Substitutions in a minibinder against an archaeal NYN domain protein

The target is an NYN domain-containing protein from Archaea, and the sequence shown may be just one domain of it.

Target sequence: MFEKFKGKLESIVKNRKDANLAVFVDGPNILRKELNVDLAEIKRLLSKYGKIKIGKVFLNQYANNKLIEAVVNQGFESVVTVGDIDVSMAADAVEAVYNPAVQAIAFVTRDSDFLPAIVKAKRNGKETIVVLVEESSAAALKNNADHVIVLKKS

The site is mostly helical, taking in the target's D86, V87, A90, A91, D92, V94, E95, V97, Y98, D113, F114, P116, A117 and K120, with Q61, V82, G83 and D84 in loops.

The starting binder has 66 residues: MSKLLKFVDEDLFFFYLTIVAKQKGTEREKRAGRERFLEVFGRFLNAEGKRELEREFDRELRELRQ

A model of the two together, with the target as the first chain:
Amino acid sequence: MFEKFKGKLESIVKNRKDANLAVFVDGPNILRKELNVDLAEIKRLLSKYGKIKIGKVFLNQYANNKLIEAVVNQGFESVVTVGDIDVSMAADAVEAVYNPAVQAIAFVTRDSDFLPAIVKAKRNGKETIVVLVEESSAAALKNNADHVIVLKKS
Amino acid sequence: MSKLLKFVDEDLFFFYLTIVAKQKGTEREKRAGRERFLEVFGRFLNAEGKRELEREFDRELRELRQ
């Protein structure tokens, strides 16, 4: 009995208190008005996987100041990129895979182009989380991440 | 390419290379993206590897202009 209880307790602690989480948000594809996505809800749902030590929202040059302020007010860094935000997001994803201070990596995206980063993160001992807007999004991401969060179940 | 990629994970290298190759933007923006790639992976390449990769990016960019 004690060993079973101890094992369960250690799992709970590992998932919530000991893990440093990196979170990368694909702003142009996720933070669209018609999707009505809430960064605060994403942050709440991710909190069970660790403390967000690196939280970045990638935005293009057309992001307005209200959006940037909302991102910062939720405790995320806004990364405004002139050009393709995927280049900046991929750079940070690769660095997170090699970062020994990071135990978990969350990708908030609708796009399967980041599948290789998820696969490699797992093989480097990182816990991987994918946050999707819809159940039908990116089946390959769902099949390869350790955890999947779907914001809008249909 | 393998003798140029010492101490680097080939899957992540090609992942990021693919992202950089598909990037959209002006010529200046694309050059900045390639430099960002080198900031991430440059520590795993020797000087000849960096030059060869830059030649490959230049060749690929010319092909996209067609």

All structures and binding effects here are computed, not measured. Every substitution is made in the binder, and each design is compared with the template, meaning the best design so far. The first template is the starting sequence, which has no reliable modelled position on the target.

Q: What follows from F to L at position 15 and Y to L at position 16, both in the first helix and with no established contacts?

A: The design comes out behind in the prediction, and the template stays. It still finds no dependable pose, so contacts cannot explain the loss or assign it to either substitution.

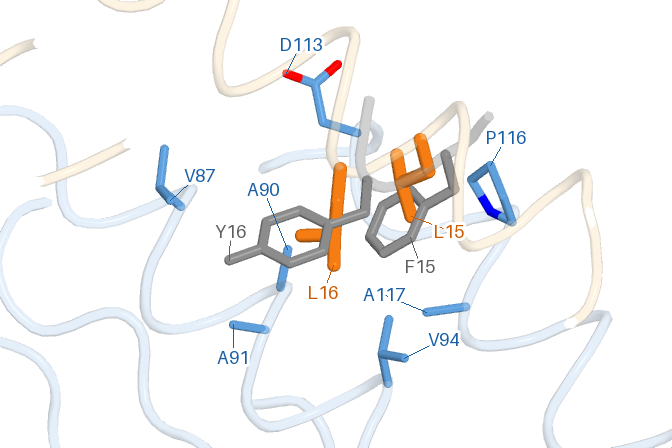
F to L at 15 and Y to L at 16 near the target's V87, A90, A91 and V94, with old side chains gray, new ones orange and target residues blue. These views use one predicted model apiece and draw its polar contacts as dashes; only those that persist from model to model count as bonds in the text.

Q: Position 1 lies in the binder's opening loop and has no known contact. What does M to F do there?

A: Predicted affinity rises, and this design becomes the template. F1 makes no lasting contact with the target, so the interface offers no direct explanation.

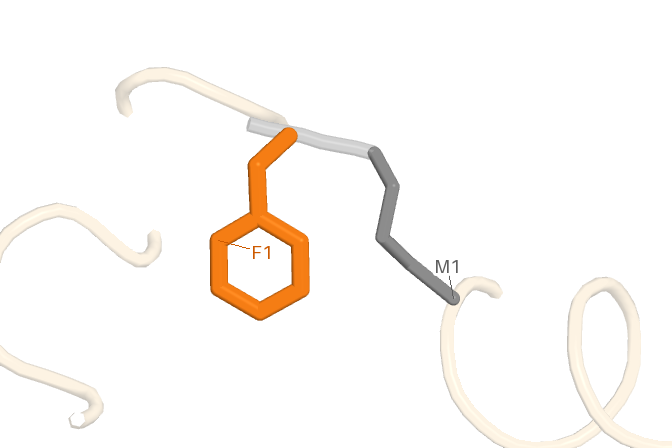
M to F at position 1, with no target residue near enough to draw.

Q: K22, in the first helix, forms a salt bridge with the target's D113. How does K to A at position 22 fare?

A: The modelled interaction gets weaker, so K22 is kept. Alanine is short and uncharged and makes no steady contact. The lost charge pair is the likely cost.

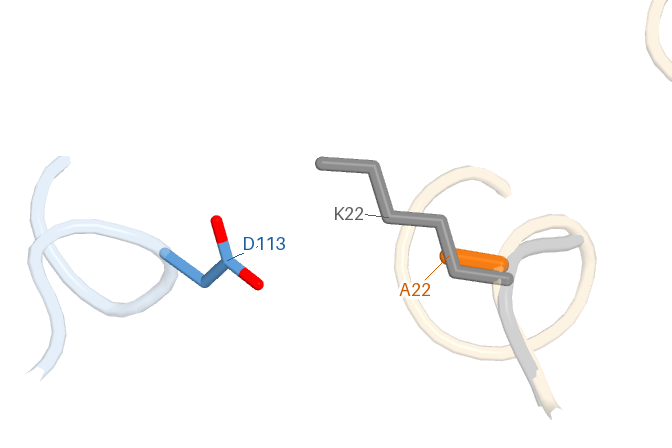
K to A at position 22, beside the target's D113.

Q: Y16 rests on the target's V87, A90 and A91, and Q23, in the loop between the helices, touches V87. What about Y to L at position 16 with Q to E at position 23?

A: The design ranks far better in the prediction, and both substitutions enter the template. L16 sits on A90 and A91, while E23 still touches V87. Elsewhere, the backbone of binder D9 gains a hydrogen bond to target Y98, binder F41 meets Y98 too, and binder R43 leans on target E95. A smaller side chain over the alanines may let the helices settle closer, but the credit cannot be divided between the substitutions.

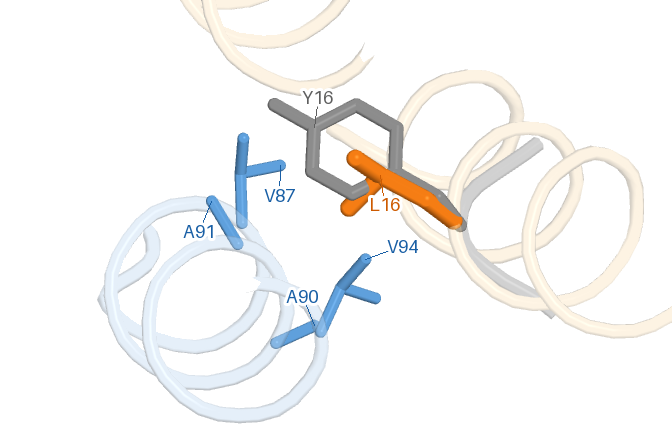
Y to L at position 16, with the target's V87, A90, A91 and V94.

Q: L12, in the first helix, nestles among the target's V94, V97, Y98 and K120. What is the effect of L to Y at position 12?

A: Predicted affinity falls sharply, and L12 stays. The binder no longer docks reliably. This largely nonpolar spot probably fits leucine but cannot accommodate a longer ring with a polar tip.

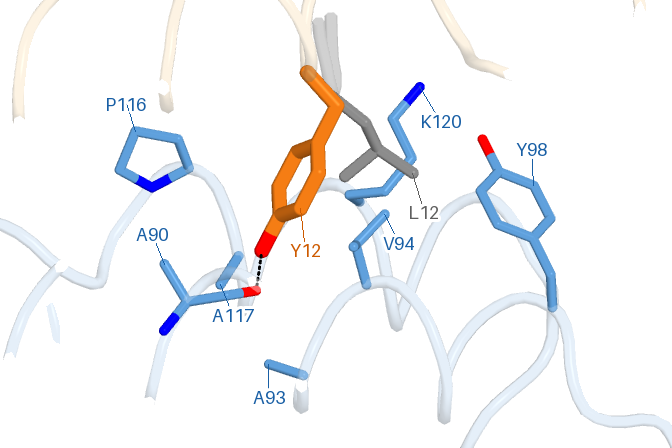
L to Y at position 12, among the target's V94, Y98, A117 and K120.

Q: L16 covers the target's A90 and A91. R36, in the second helix, lies against A91 and forms salt bridges with target D92 and E95. How does L to I at position 16 with R to K at position 36 compare?

A: The pair is strongly disfavored by the calculation and is dropped. The pose becomes uncertain. Isoleucine branches next to the backbone, and lysine lacks arginine's broad charged group for spanning neighboring acids. Either difference could be responsible.

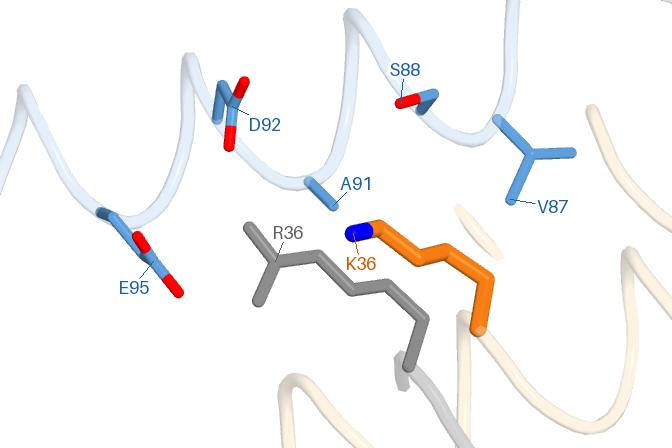
R to K at position 36, facing the target's A91, D92 and E95.

Q: E29, in the second helix, touches the target's V82. Where does E to V at position 29 lead?

A: Predicted affinity is about the same, and the template stands. V29 also touches V82, which suggests that this contact does not need a charge.

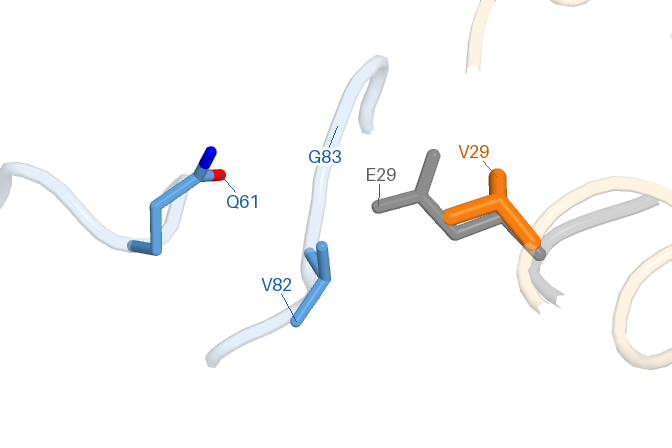
E to V at position 29, near the target's Q61, V82 and G83.

Q: With L16 lying on the target's A90 and A91, what does L to M at position 16 bring?

A: The prediction hardly moves, so L16 remains. M16 touches only A91. Binder I19 gains contact with target F114, and binder E29 hydrogen-bonds to the backbone of target G83. However, the D9 hydrogen bond and F41 contact with target Y98 disappear, as does the packing of R43 on target E95. Flexible methionine seems to allow a different seating in which gains and losses cancel.

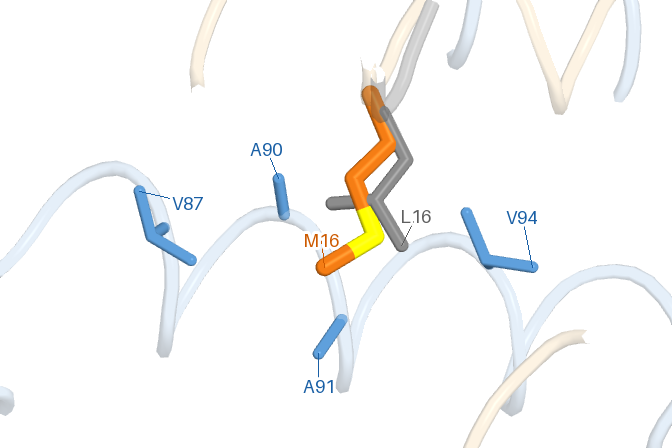
L to M at position 16, over the target's V87, A90, A91 and V94.

Q: D11, in the first helix, pairs with the target's K120. R43, in the second, lies against target E95 and forms a salt bridge with it. What comes of D to E at position 11 with R to Y at position 43?

A: The modelled interaction gets much weaker, and neither is adopted. E11 forms salt bridges with both K120 and target R123, but Y43 has no stable contact, and binder F44 leaves target Y98. Losing the arginine's hold on E95 is the more plausible cause, though the pair does not isolate it.

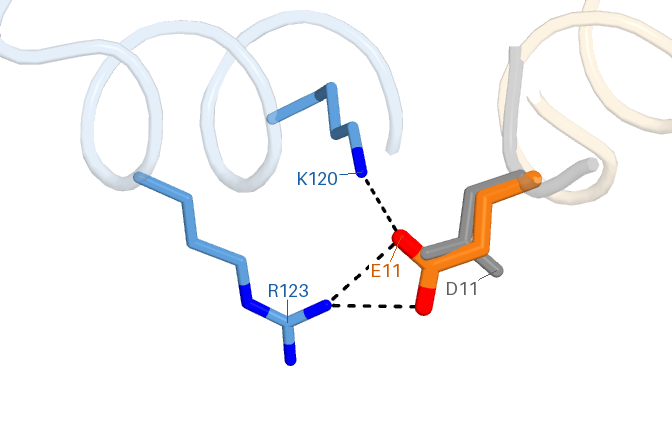
D to E at position 11, with the target's K120 and R123.

Q: V20, in the first helix, sits against the target's V87. How does V to I at position 20 rank?

A: It comes out roughly level in the prediction, and V20 is retained. I20 touches the same V87, while binder R43 stops packing against target E95. The extra carbon apparently finds little more to cover.

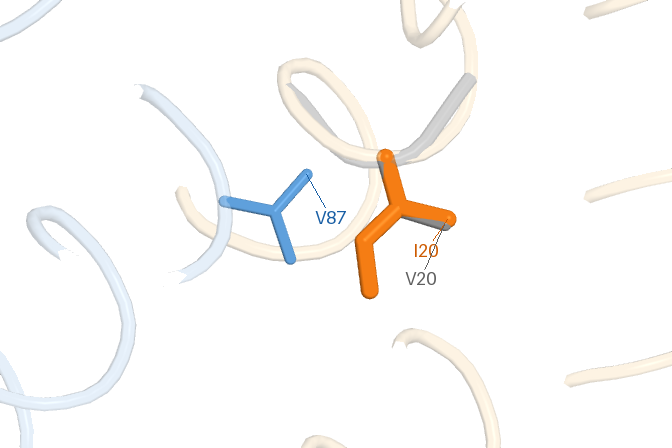
V to I at position 20, next to the target's V87.

Q: F7, in the opening loop, only grazes the target's Y98. What happens with F to P at position 7?

A: The design is favored by the calculation and becomes the template. P7 likewise just brushes Y98. Binder E29 gains contact with target G83, and binder R43 loses its packing on target E95 but keeps the salt bridge. Proline restricts the backbone and may steady the loop, although the contacts alone do not explain the gain.

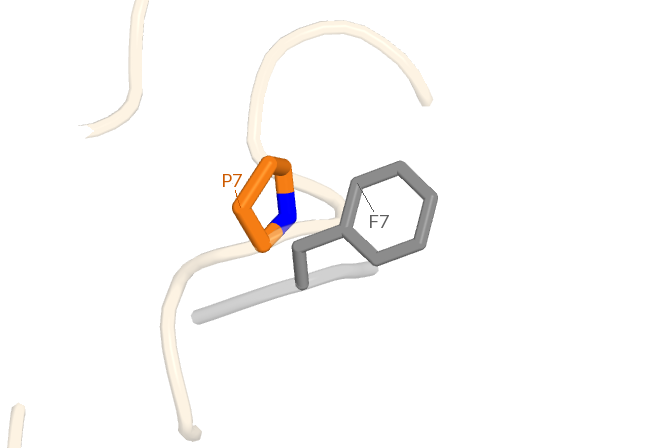
F to P at position 7, with no target residue within drawing range.

Q: D9, in the same loop, hydrogen-bonds through its backbone to the target's Y98, and its side chain lies against target K120 in a salt bridge. What does D to I at position 9 do?

A: The design falls far behind in the prediction, so D9 stays. I9 holds no steady contact. Binder F15 also loses target F114, while the backbone of binder V40 picks up a hydrogen bond to Y98. Without an acid to pair with K120, the loop probably slips, taking its own hydrogen bond with it.

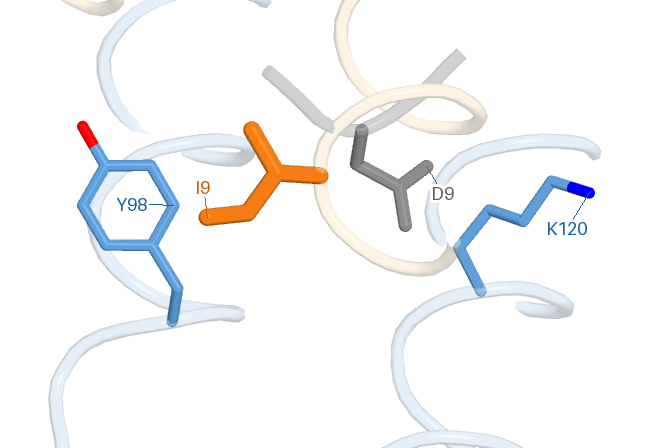
D to I at position 9, near the target's Y98 and K120.

Q: L12 contacts the target's V94, V97, Y98 and K120, and V40, in the second helix, contacts target A91, V94 and E95. What about L to R at position 12 with V to K at position 40?

A: Predicted affinity drops steeply, and the template is unchanged. No convincing pose remains. Both substitutions put long, charged side chains onto the nonpolar patch around V94, and R12 would also approach the positive K120. Either might be enough.

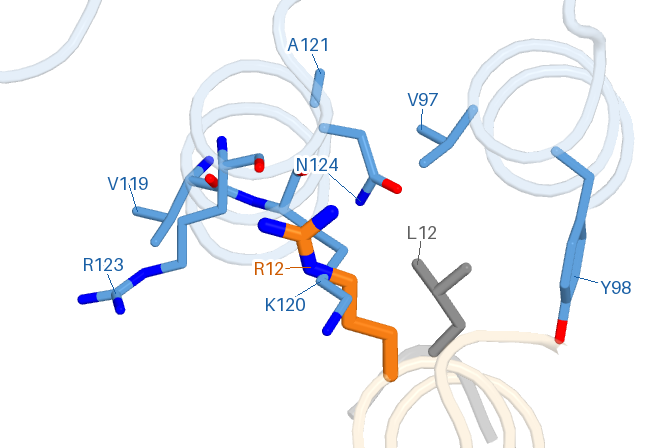
L to R at position 12, overlaid on the template's pose near the target's V97, Y98, K120 and R123.

Q: F15, in the first helix, lies among the target's A90, V94, F114, P116 and A117. How does F to E at position 15 turn out?

A: The calculation disfavors it heavily, and F15 is kept. The binder loses its defined placement. Glutamate likely fails both to fill this hydrophobic pocket and to find a partner for its buried charge.

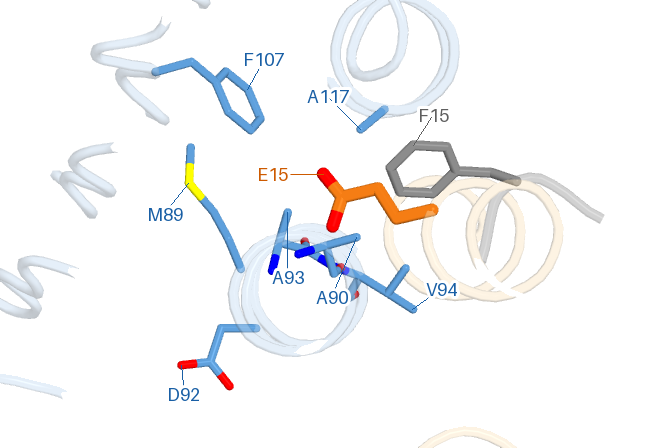
F to E at position 15, overlaid on the template's pose among the target's A90, A93, V94 and A117.

Q: E29 now touches the target's V82 and G83. What results from E to F at position 29?

A: The modelled interaction weakens greatly, so E29 remains. The docking is no longer dependable. Since valine was tolerated here, the bulk of the ring against the target's loop is a likelier problem than the lost charge.

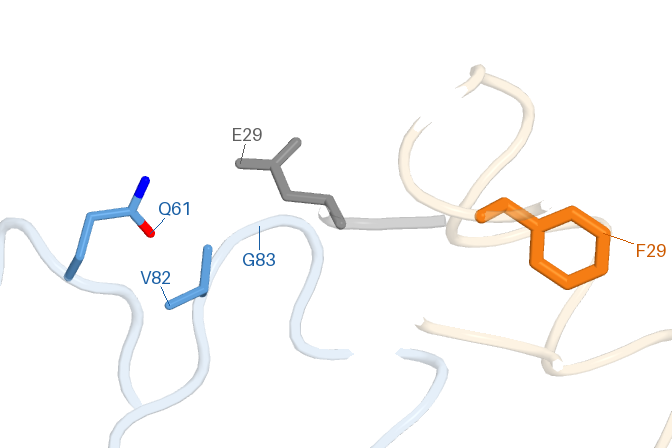
E to F at position 29, overlaid on the template's pose by the target's Q61, V82 and G83.

Q: P7 and V8, in the opening loop, each skim the target's Y98. What follows from P to Y at position 7 with V to I at position 8?

A: The design ranks worse in the prediction and is set aside. Y7 has no consistent contact, and I8 still only skims Y98. Giving up proline's rigidity would fit the earlier result at position 7, but a cost from I8 cannot be excluded.

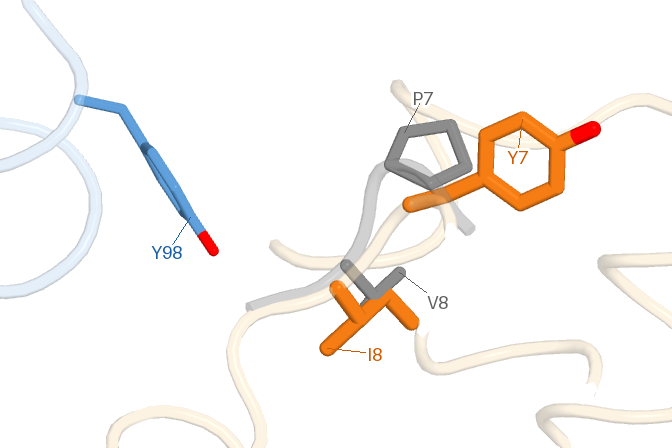
P to Y at position 7 and V to I at position 8, with the target's Y98.

Q: R36 rests on the target's A91 and pairs with its D92 and E95. How does R to L at position 36 fare?

A: Predicted affinity falls a long way, and R36 stays. The model cannot place the binder with confidence. Leucine could cover A91 but offers the acids nothing, so the salt bridges appear important.

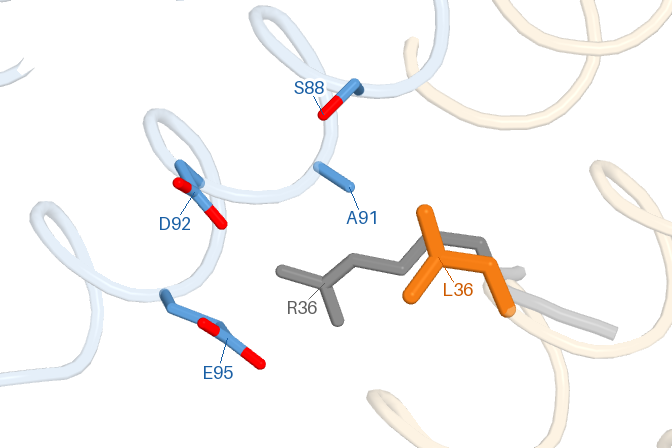
R to L at position 36, overlaid on the template's pose beside the target's A91, D92 and E95.

Q: L16 meets the target's A90 and A91, and E23 meets its V87. What is the effect of L to V at position 16 with E to N at position 23?

A: The pair comes out far behind in the prediction and is not carried forward. It has no settled pose. Valine, like isoleucine, branches beside the backbone and may suit this helix position poorly. Neither was tried alone, however, and shortening and neutralizing E23 could also matter.

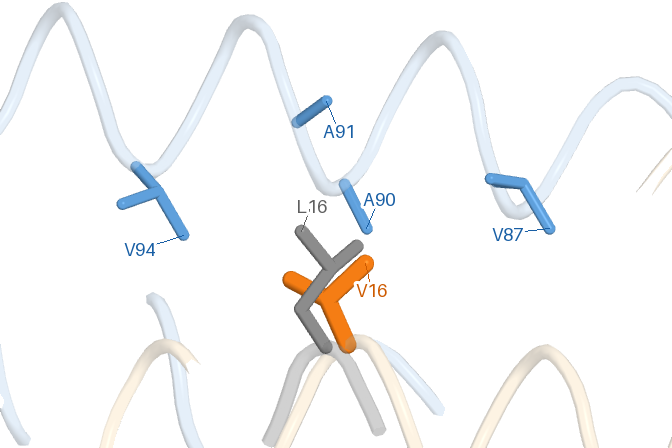
L to V at position 16, with the target's V87, A90, A91 and V94.

Q: P7 brushes the target's Y98, and F15 fills the pocket formed by its A90, V94, F114, P116 and A117. What comes of P to S at position 7 with F to I at position 15?

A: The design is strongly disfavored by the calculation, and the template holds. Its position on the target becomes unreliable. Isoleucine may underfill the pocket and serine may loosen the loop, but their effects cannot be separated.

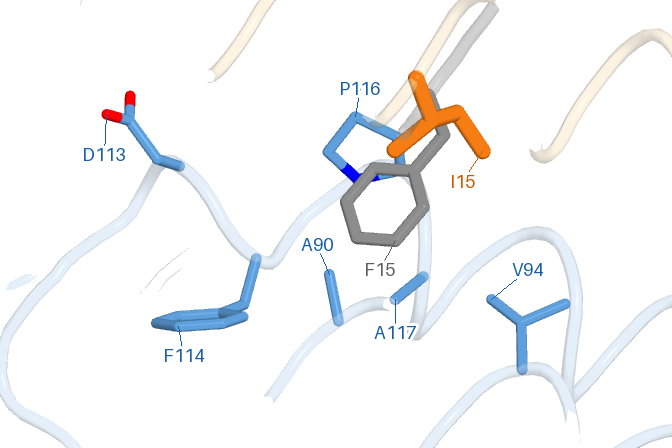
F to I at position 15, among the target's A90, V94, F114, P116 and A117.

The best design overall carries M to F at position 1, F to P at position 7, Y to L at position 16 and Q to E at position 23. It ranks far better than the start in the prediction and has a confidently modelled interface.

Final sequence: FSKLLKPVDEDLFFFLLTIVAKEKGTEREKRAGRERFLEVFGRFLNAEGKRELEREFDRELRELRQ

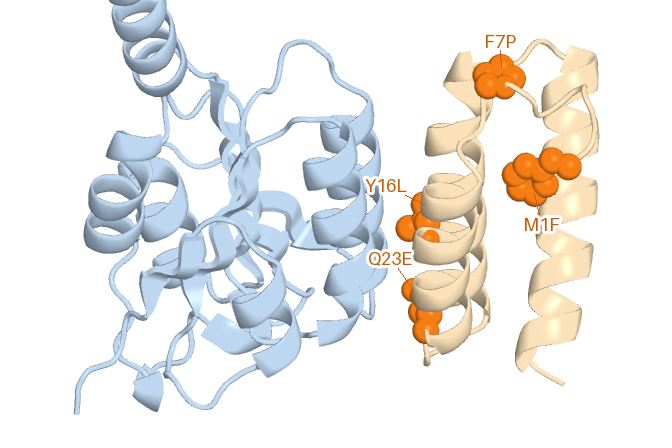
The final complex, with the target pale blue, the binder pale orange and side chains that differ from the start as orange spheres.

Against this target, the predictions favor a closely fitted hydrophobic center. The binder's first helix supplies leucine at 12 against target V94, V97 and Y98, and phenylalanine at 15 in the pocket by target F114 and P116. Leucine or methionine suits position 16 over target A91, and valine or isoleucine suits 20 against target V87. Binder I19, V40, F41 and F44 extend this surface, though none was varied alone.

Around that center, the calculation favors complementary charges: binder D9 and D11 for target K120, binder K22 for target D113, binder R36 for target D92 and E95, and binder R43 for E95. Single substitutions support positions 9, 22 and 36 most directly. Binder F1 and P7 help in the prediction with little or no target contact, while E23 was favored only together with L16.

The predictions argue against removing those salt bridges, putting charge into the hydrophobic center, or placing bulky rings at 12 or 29. Isoleucine or valine at 16 and a smaller hydrophobic residue at 15 also look unpromising, though that evidence comes only from paired substitutions.